# Side-chain swaps in a minibinder for a ParB/Sulfiredoxin domain-containing protein

The target was a ParB/Sulfiredoxin domain-containing protein from Betaproteobacteria.

Target sequence: MAKIIPDILKDHILPFDWDVRKVWELSADVIEVLTSEFVYLLKLPLWSSVSKQGLLFDICPMDVIHDPHASIYQAQRLQQTELRYPIEVLTVKGKRWVLDGVHRVAKSFTLNKSALFVRFHDESVIPSIKIG

Starting binder: GPPSLYSALFSPEGRAFVISFQDGVVTVHVLEGLDAEDRESKNRHLRRRIREAGREDPAFARRLRRELARFAEDPAVRELIRFIDELLA

In silico complex, binder last:
């Protein structure tokens, strides 16, 4: 199934796919960051409202936070999300790209957590995590 | 900034009609083989989003109706067109 990226996301999605398991294997310090620094992601249609394979960018995390019926699938994922893992962020030319953890940002916001734990990676890691 | 929308309408025929509204341009693409776990709730959410976008840009509803007309044989699309006609009335 071909991936369709909405224009509103063009500056928020990396031009390559990556293997999240390889991201988890990277060495990086965990640091504490304000949740508010990541809230902008919750207002972008980053999620698929359905569980079927293929990415359908048709719902904002904030929509699900405010109305679980907007996506029963994502509401269940949000309920099951664990906060013990840090957010994985790639920095490229001073810009931050969340590689993993948008559900953890959403859940932290829902629980009124002022801080998140984050691991920052620089662009040198891209060859080791990239798919294709 | 100007209003935008990216969402989908789910048909009982197993289609998703992906709706994009950005910079005054509305497009609709069809994807086959997709269904929502709760199609009615998702489509209700979409209708709320369309009403909100139409309030911010009155031409949006007219443009969306025009794009949807190509798919009017689909029952979910017909229902959405009726909803939009009520908005435009």
């Amino acid at each position: 199934m071909a991936k369709i990226i909405p224009d509103i996301l063009k500056d928020h999605i990396l031009p390559f796919d990556w293997d999240v398991r390889k991201v988890w294997e990277l060495s990086a310090d965990v640091i504490e960051v304000l949740t508010s620094e990541f809230v902008y992601l919750l207002k972008l249609p980053l999620w698929s409202s359905v569980s079927k394979q293929g990415l359908l960018f048709d719902i904002c995390p904030m929509d699900v936070i405010h109305d679980p019926h907007a996506s029963i699938y994502q509401a269940q994922r949000l309920q099951q999300t664990e906060l013990r893992y840090p957010i994985e962020v790639l920095t490229v030319k001073g810009k931050r790209w969340v590689l993993d953890g948008v559900h953890r940002v959403a859940k932290s916001f829902t629980l009124n957590k002022s801080a998140l734990f984050v691991r920052f990676h620089d662009e040198s890691v891209i060859p080791s995590i990239k798919i294709g | 900034g100007p209003p935008s929308l990216y969402s989908a309408l789910f048909s009982p025929e197993g289609r998703a009609f992906v709706i994009s509204f950005q910079d005054g341009v509305v497009t609709v693409h069809v994807l086959e083989g997709l269904d929502a776990e709760d199609r009615e709730s998702k489509n209700r959410h979409l209708r709320r989003r369309i009403r909100e976008a139409g309030r911010e840009d009155p031409a949006f509803a007219r443009r969306l109706r025009r794009e949807l007309a190509r798919f009017a044989e689909d029952p979910a699309v017909r229902e959405l067109i009726r909803f939009i006609d009520e908005l435009l009335a």

All structures and outcomes here came from computational prediction rather than measurement.

## The first helix and third strand

The first candidate put threonine in place of Ser41, a residue in the binder's first helix that rested against the target's His69. Introducing threonine left the predicted affinity about unchanged. Thr41 kept the same contact, suggesting room for an extra methyl group. The starting design remained the template, the best design so far.

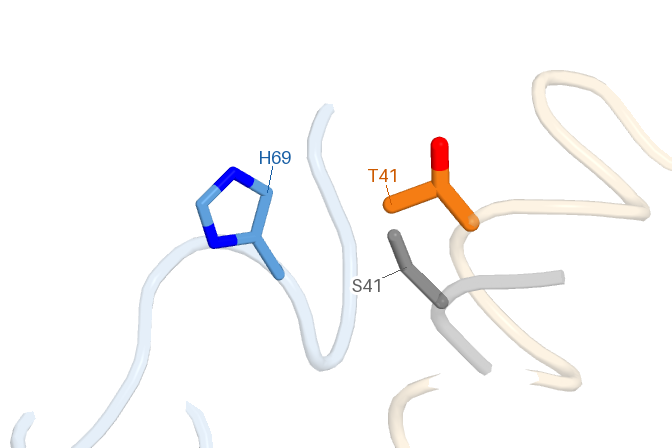
Threonine in place of Ser41 beside the target's His69, with the old side chain gray, the new one orange and target residues blue. Each close-up shows one of several predicted models, with close polar atoms joined by dashes; a bond that most other predictions lack is treated as absent in the text.

Next came asparagine in place of Leu31, which grazed the target's Ile4 and Leu56 from the third strand. This variant was predicted to bind worse and was dropped. No reliable pose emerged, but a polar amide may have suited those hydrophobic neighbors poorly.

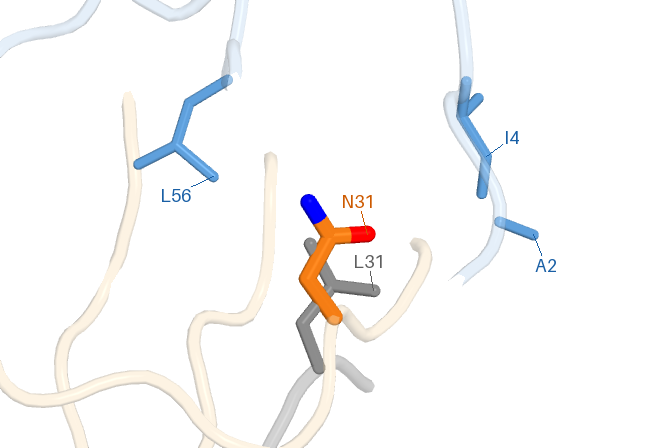
Asparagine in place of Leu31, with the target's Ala2, Ile4 and Leu56.

Back on the helix, tyrosine was tried in place of His45, which lay against the target's Asp63 and Ala70. Swapping it in made a stronger predicted binder, which became the template. Tyr45 packed against the target's Asp67, His69 and Ala70, and its larger ring probably covered that surface better. The binder's Ser7 also formed a backbone hydrogen bond with the target's Asp58.

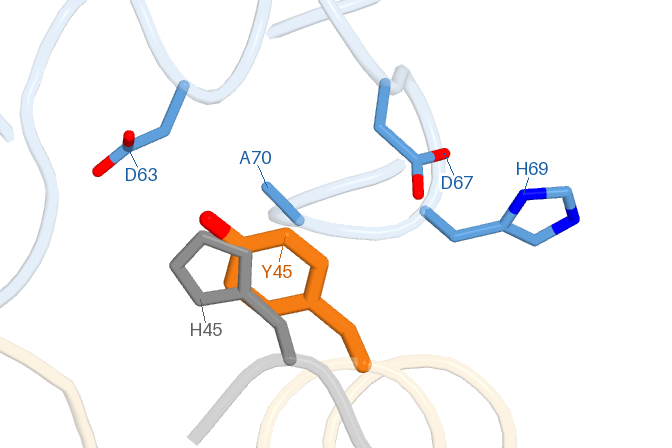
Tyrosine in place of His45, with the target's Asp63, Asp67, His69 and Ala70.

The following candidate combined histidine in place of Lys42 with asparagine in place of Tyr45. The lysine had touched the target's Ser49 and Ala70, and the tyrosine its Asp67, His69 and Ala70. Predicted binding improved greatly, and both swaps entered the template.

In a shifted pose, His42 hydrogen-bonded to the target's Asp58 and the backbone of Ala70. Asn45 hydrogen-bonded to the target's Asp63 while packing against it and Ala70. Compact hydrogen-bond donors plausibly suited this acidic surface, although neither swap could be credited alone.

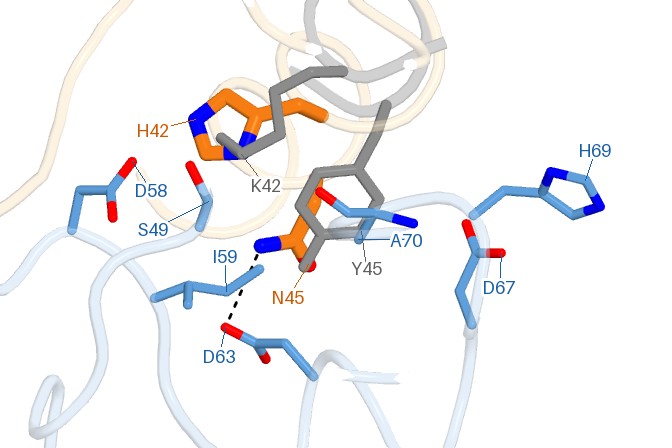
Histidine in place of Lys42 and asparagine in place of Tyr45, with the target's Ser49, Asp58, Ile59, Asp63, Asp67, His69 and Ala70.

## The loops and neighboring strands

Two loop positions changed together, with leucine in place of Ser4 and tryptophan in place of Glu37. The serine had touched the target's Ile8, while the glutamate lay against its Ile72 and hydrogen-bonded to the backbone of Tyr73. The variant lost much of its predicted affinity and was discarded. With no trustworthy pose, the added bulk and the loss of polar groups both remained possible causes.

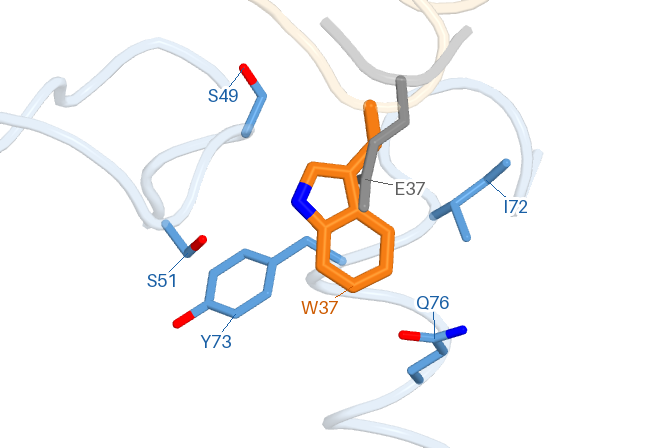
Tryptophan in place of Glu37, with the target's Ser49, Ser51, Ile72, Tyr73 and Gln76.

On the first strand, tyrosine was tested in place of Phe10, which packed against the target's Val50. Predicted affinity worsened sharply, so phenylalanine stayed. Tyr10 kept that packing and added hydrogen bonds to the target's Ser49 and Asp58. However, the binder's Glu37 and Arg49 lost their bonds to the target's backbone at Tyr73 and Asp58, respectively. Accommodating the hydroxyl may have cost more than its bonds repaid.

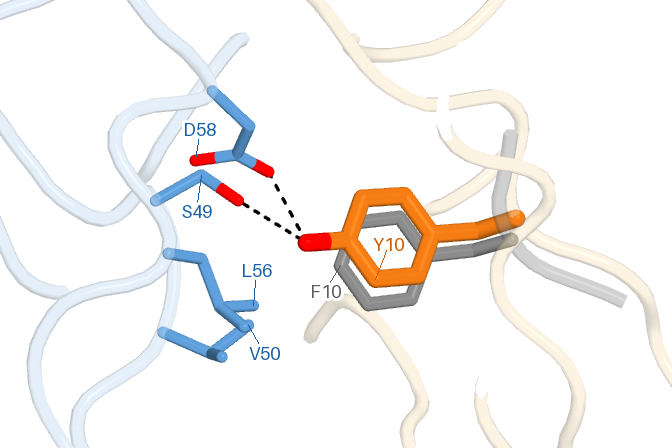
Tyrosine in place of Phe10, with the target's Ser49, Val50, Leu56 and Asp58.

The next swap was valine in place of Leu34, a fourth-strand residue that leaned on the target's Lys52 and Gln53. Introducing valine greatly decreased the computed affinity, and the template stood. The complex could not be modelled with confidence, but the shorter side chain may have lacked the reach to cover both residues.

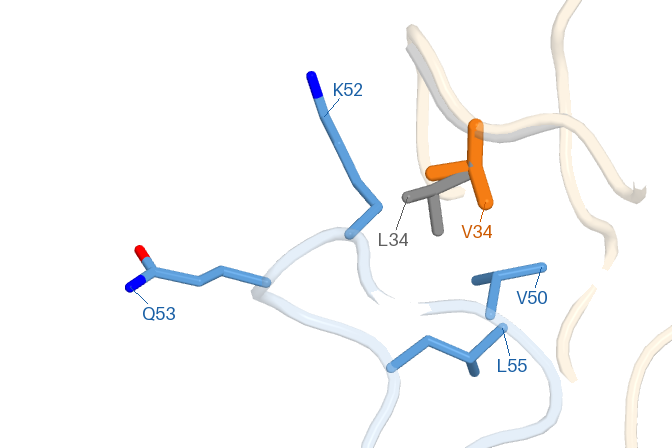
Valine in place of Leu34, with the target's Val50, Lys52, Gln53 and Leu55.

Another candidate paired glutamine in place of Ser7 with histidine in place of Leu34. On the first strand, the serine had hydrogen-bonded to the backbone of the target's Asp58, while the leucine covered its Lys52 and Gln53. This pair was predicted to bind far worse and was not kept. No dependable pose was found. Glutamine may have been too long for the bond, or histidine a poor substitute for leucine's hydrophobic packing.

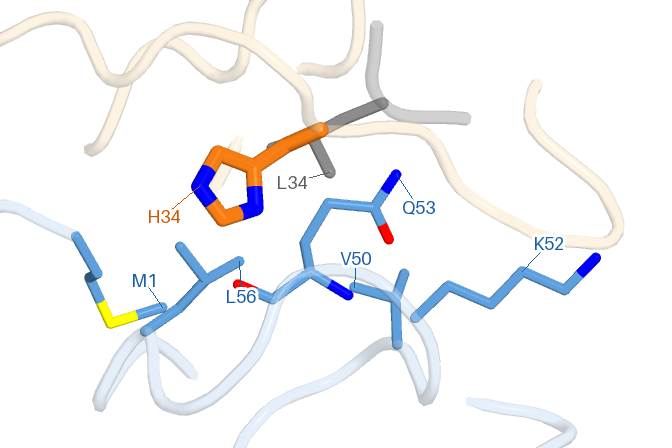
Histidine in place of Leu34, with the target's Met1, Val50, Lys52, Gln53 and Leu56.

Leucine was then tried in place of Glu37, the loop residue touching the target's Ile72 and the backbone of Tyr73. Swapping it in left a much weaker predicted binder, which was set aside. Its pose was uncertain, but neither leucine nor the earlier tryptophan could accept a hydrogen bond as glutamate could, a plausible shared shortcoming.

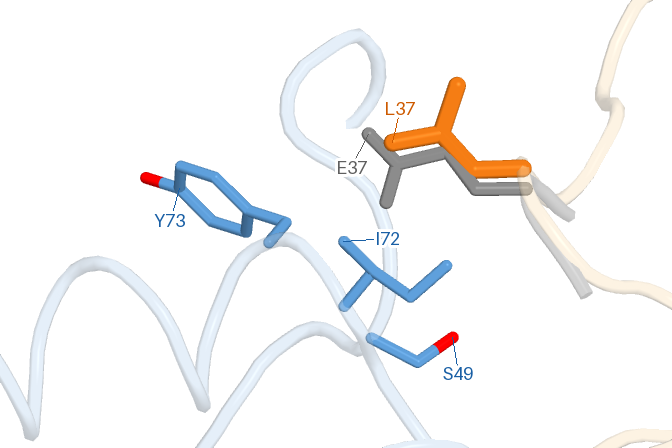
Leucine in place of Glu37, with the target's Ser49, Ile72 and Tyr73.

## The surfaces facing Asp67, Lys52 and Asp58 of the target

Glutamine in place of Arg44 altered a helix residue that only brushed the target's Asp67. Predicted binding worsened greatly, and arginine was retained. The variant had no credible pose, and so faint a contact did not explain the loss, though positive charge near an acidic patch may have mattered.

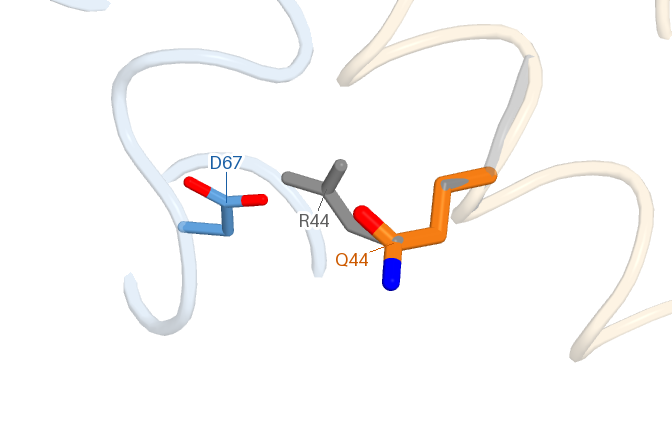
Glutamine in place of Arg44 near the target's Asp67, with the variant laid onto the template's pose.

Aspartate in place of Gly33 added a side chain to a loop that lightly touched the target's Lys52. The variant kept roughly the same predicted affinity and was not adopted. Asp33 hydrogen-bonded to that lysine through its backbone, which requires no particular side chain, so the new charge apparently contributed little.

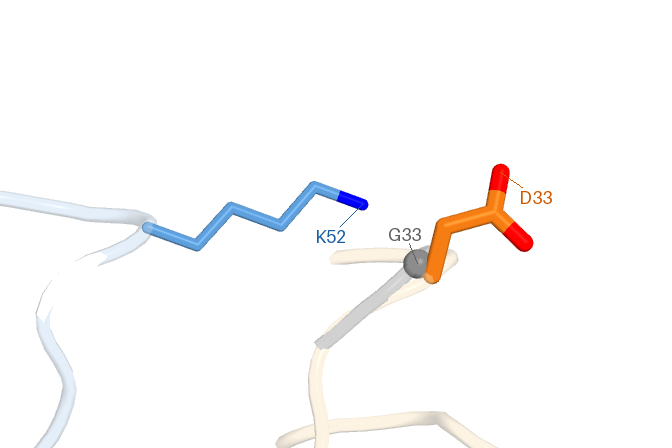
Aspartate in place of Gly33, with the target's Lys52.

On the first strand, serine was put in place of Ala8, which sat against the target's Asp58. Predicted affinity improved, and this candidate became the template. Ser8 preserved the packing and added a hydrogen bond to the aspartate, probably because a small hydroxyl could reach it without crowding. Elsewhere, the binder's Tyr6 regained contact with the target's Pro45, while the binder's Arg49 lost its bond to the Asp58 backbone.

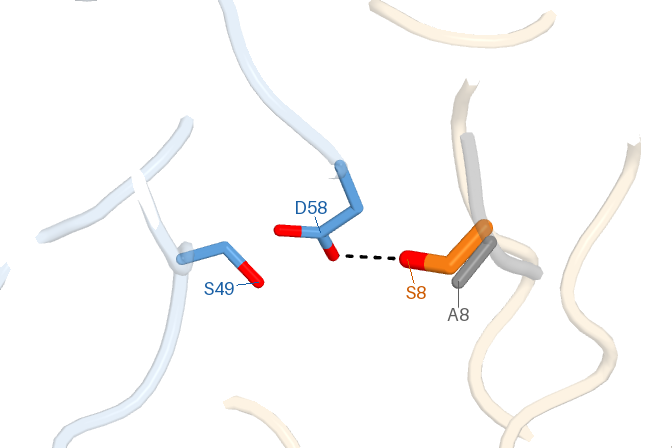
Serine in place of Ala8, with the target's Ser49 and Asp58.

## The third and fourth strands

The next candidate had valine in place of Leu31, which now just reached the target's Leu56. Introducing valine sharply decreased the predicted affinity, so leucine stayed. Val31 did pack against Leu56, but the pose shifted, and the binder's Tyr6 traded the target's Pro6 and Phe57 for Ile8 and Cys60. Since asparagine had also fared poorly, leucine's size and shape may have helped seat the binder despite its light contact.

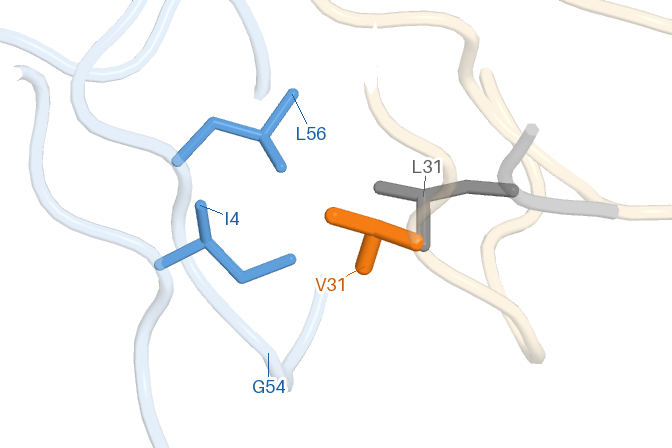
Valine in place of Leu31, with the target's Ile4, Gly54 and Leu56.

Two fourth-strand swaps followed, valine in place of Leu34 and proline in place of Ala36. The leucine had covered the target's Lys52 and Gln53, and the alanine had skimmed its Val50. This variant was predicted to bind far worse and was dropped. In a shifted pose, Pro36 packed against Val50, but Val34 retained only Gln53. Either the shorter reach or proline's backbone constraint could have contributed.

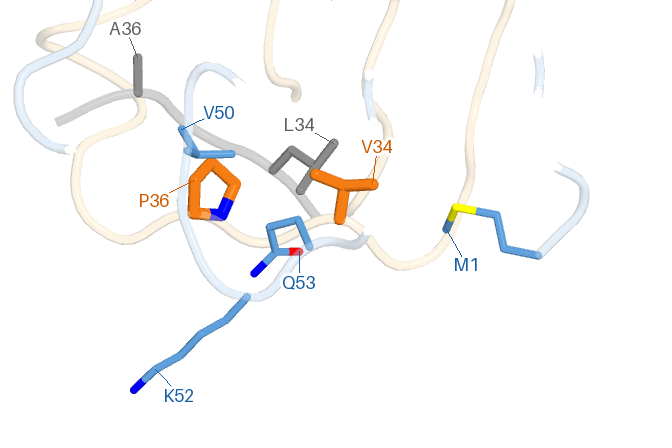
Valine in place of Leu34 and proline in place of Ala36, with the target's Met1, Val50, Lys52 and Gln53.

## The helix and the strands on either side of the contact surface

Tyrosine was revisited in place of Asn45, which hydrogen-bonded to the target's Asp63 and packed against it and Ala70. Swapping it in left an about equally good predicted binder, and the template kept asparagine. Tyr45 again covered the target's Asp67, His69 and Ala70, perhaps making up for the lost bond.

The result hinted that His42 had mattered more in the earlier double swap, though Ser8 had since been added. The binder's Tyr6 also changed partners as it had in the two preceding candidates, so that shift alone did not explain their losses.

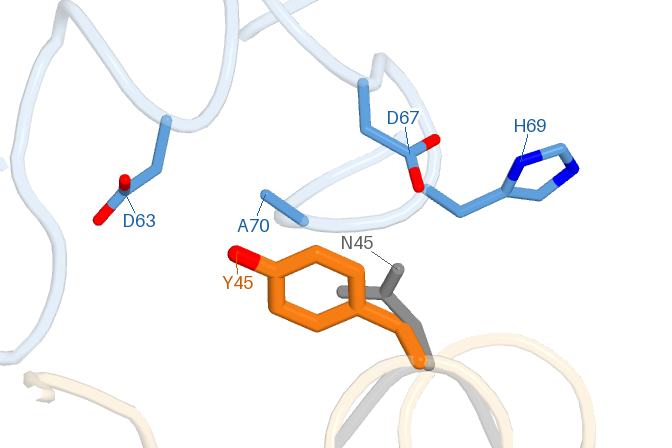
Tyrosine in place of Asn45, with the target's Asp63, Asp67, His69 and Ala70, and the old binder laid onto the new pose.

Valine in place of Leu34 was then tested alone on the Ser8 template, at the contact with the target's Lys52 and Gln53. Predicted binding worsened greatly once more, and leucine remained. The pose moved, and Val34 touched Gln53 but not Lys52. Valine was thus costly without the proline, supporting the inference that this position needed leucine's reach.

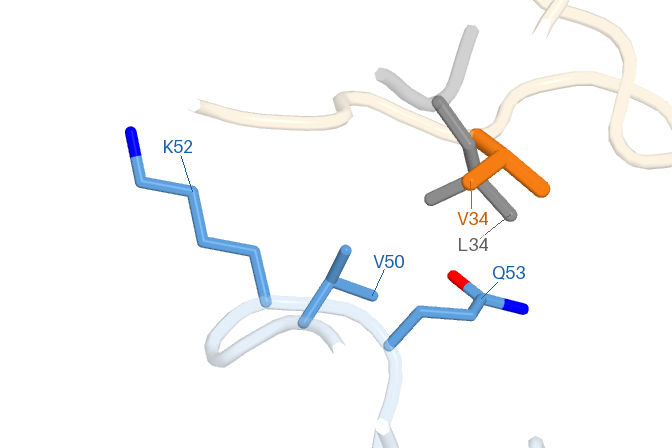
Valine in place of Leu34, with the target's Val50, Lys52 and Gln53.

A further candidate combined tyrosine in place of Phe10 with tyrosine in place of Asn45. The phenylalanine had rested on the target's Val50, and the asparagine had engaged its Asp63 and Ala70. The variant lost predicted affinity and was not kept.

In a shifted pose, Tyr10 still touched the target's Val50 and again bonded to Ser49 and Asp58, while Tyr45 packed against the target's Ile59, Asp67, His69 and Ala70. Because Tyr45 alone had been roughly neutral, Tyr10 was the likelier cause.

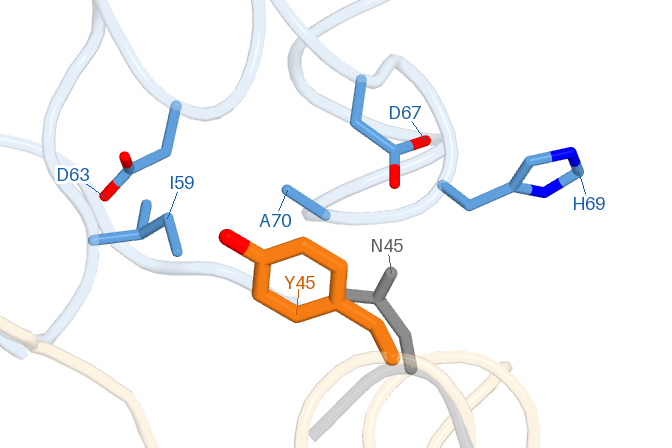
Tyrosine in place of Asn45, with the target's Ile59, Asp63, Asp67, His69 and Ala70, and the old binder laid onto the new pose.

## The interface as a whole

The best design carried serine in place of Ala8, histidine in place of Lys42 and asparagine in place of His45. It was predicted to bind far better than the start, with a confidently modelled interface.

Final binder: GPPSLYSSLFSPEGRAFVISFQDGVVTVHVLEGLDAEDRESHNRNLRRRIREAGREDPAFARRLRRELARFAEDPAVRELIRFIDELLA

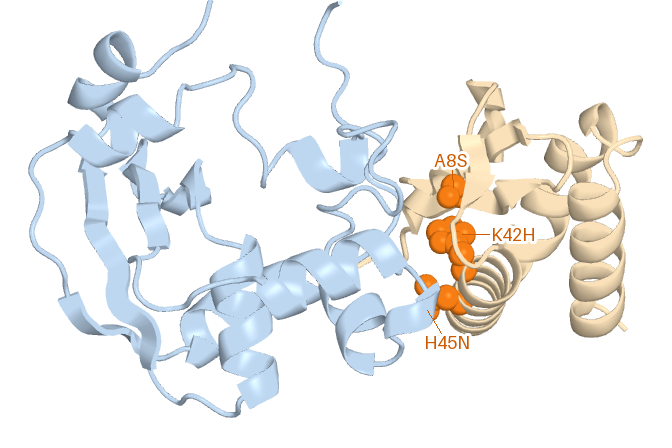
The final complex, with the target pale blue, the binder pale orange and side chains that differ from the start as orange spheres.

The predictions favored hydrogen-bond donors and positive charges facing the target's acidic residues. The binder's small Ser7 and Ser8 bonded to the backbone and side chain of the target's Asp58. The binder's Asn45 bonded to the target's Asp63, with which Arg48 and Arg49 formed salt bridges, and His42 bonded to the backbone of the target's Ala70. Position 45 also accepted tyrosine, while threonine at 41 and aspartate at 33 made little difference.

Around these polar contacts, the predictions favored hydrophobic side chains of particular shapes: the binder's Phe10 on the target's Val50, Leu34 across its Lys52 and Gln53, and Leu31 near its Leu56. The binder's Tyr6, never varied, packed against the target's Pro6, Pro45 and Phe57.

The changes to avoid, by prediction, were shortening either leucine, adding a hydroxyl to Phe10, replacing Glu37 with a hydrophobic residue and neutralizing Arg44. Even lightly touching binder residues could matter, and a new hydrogen bond seemed most useful when it required only a small side chain.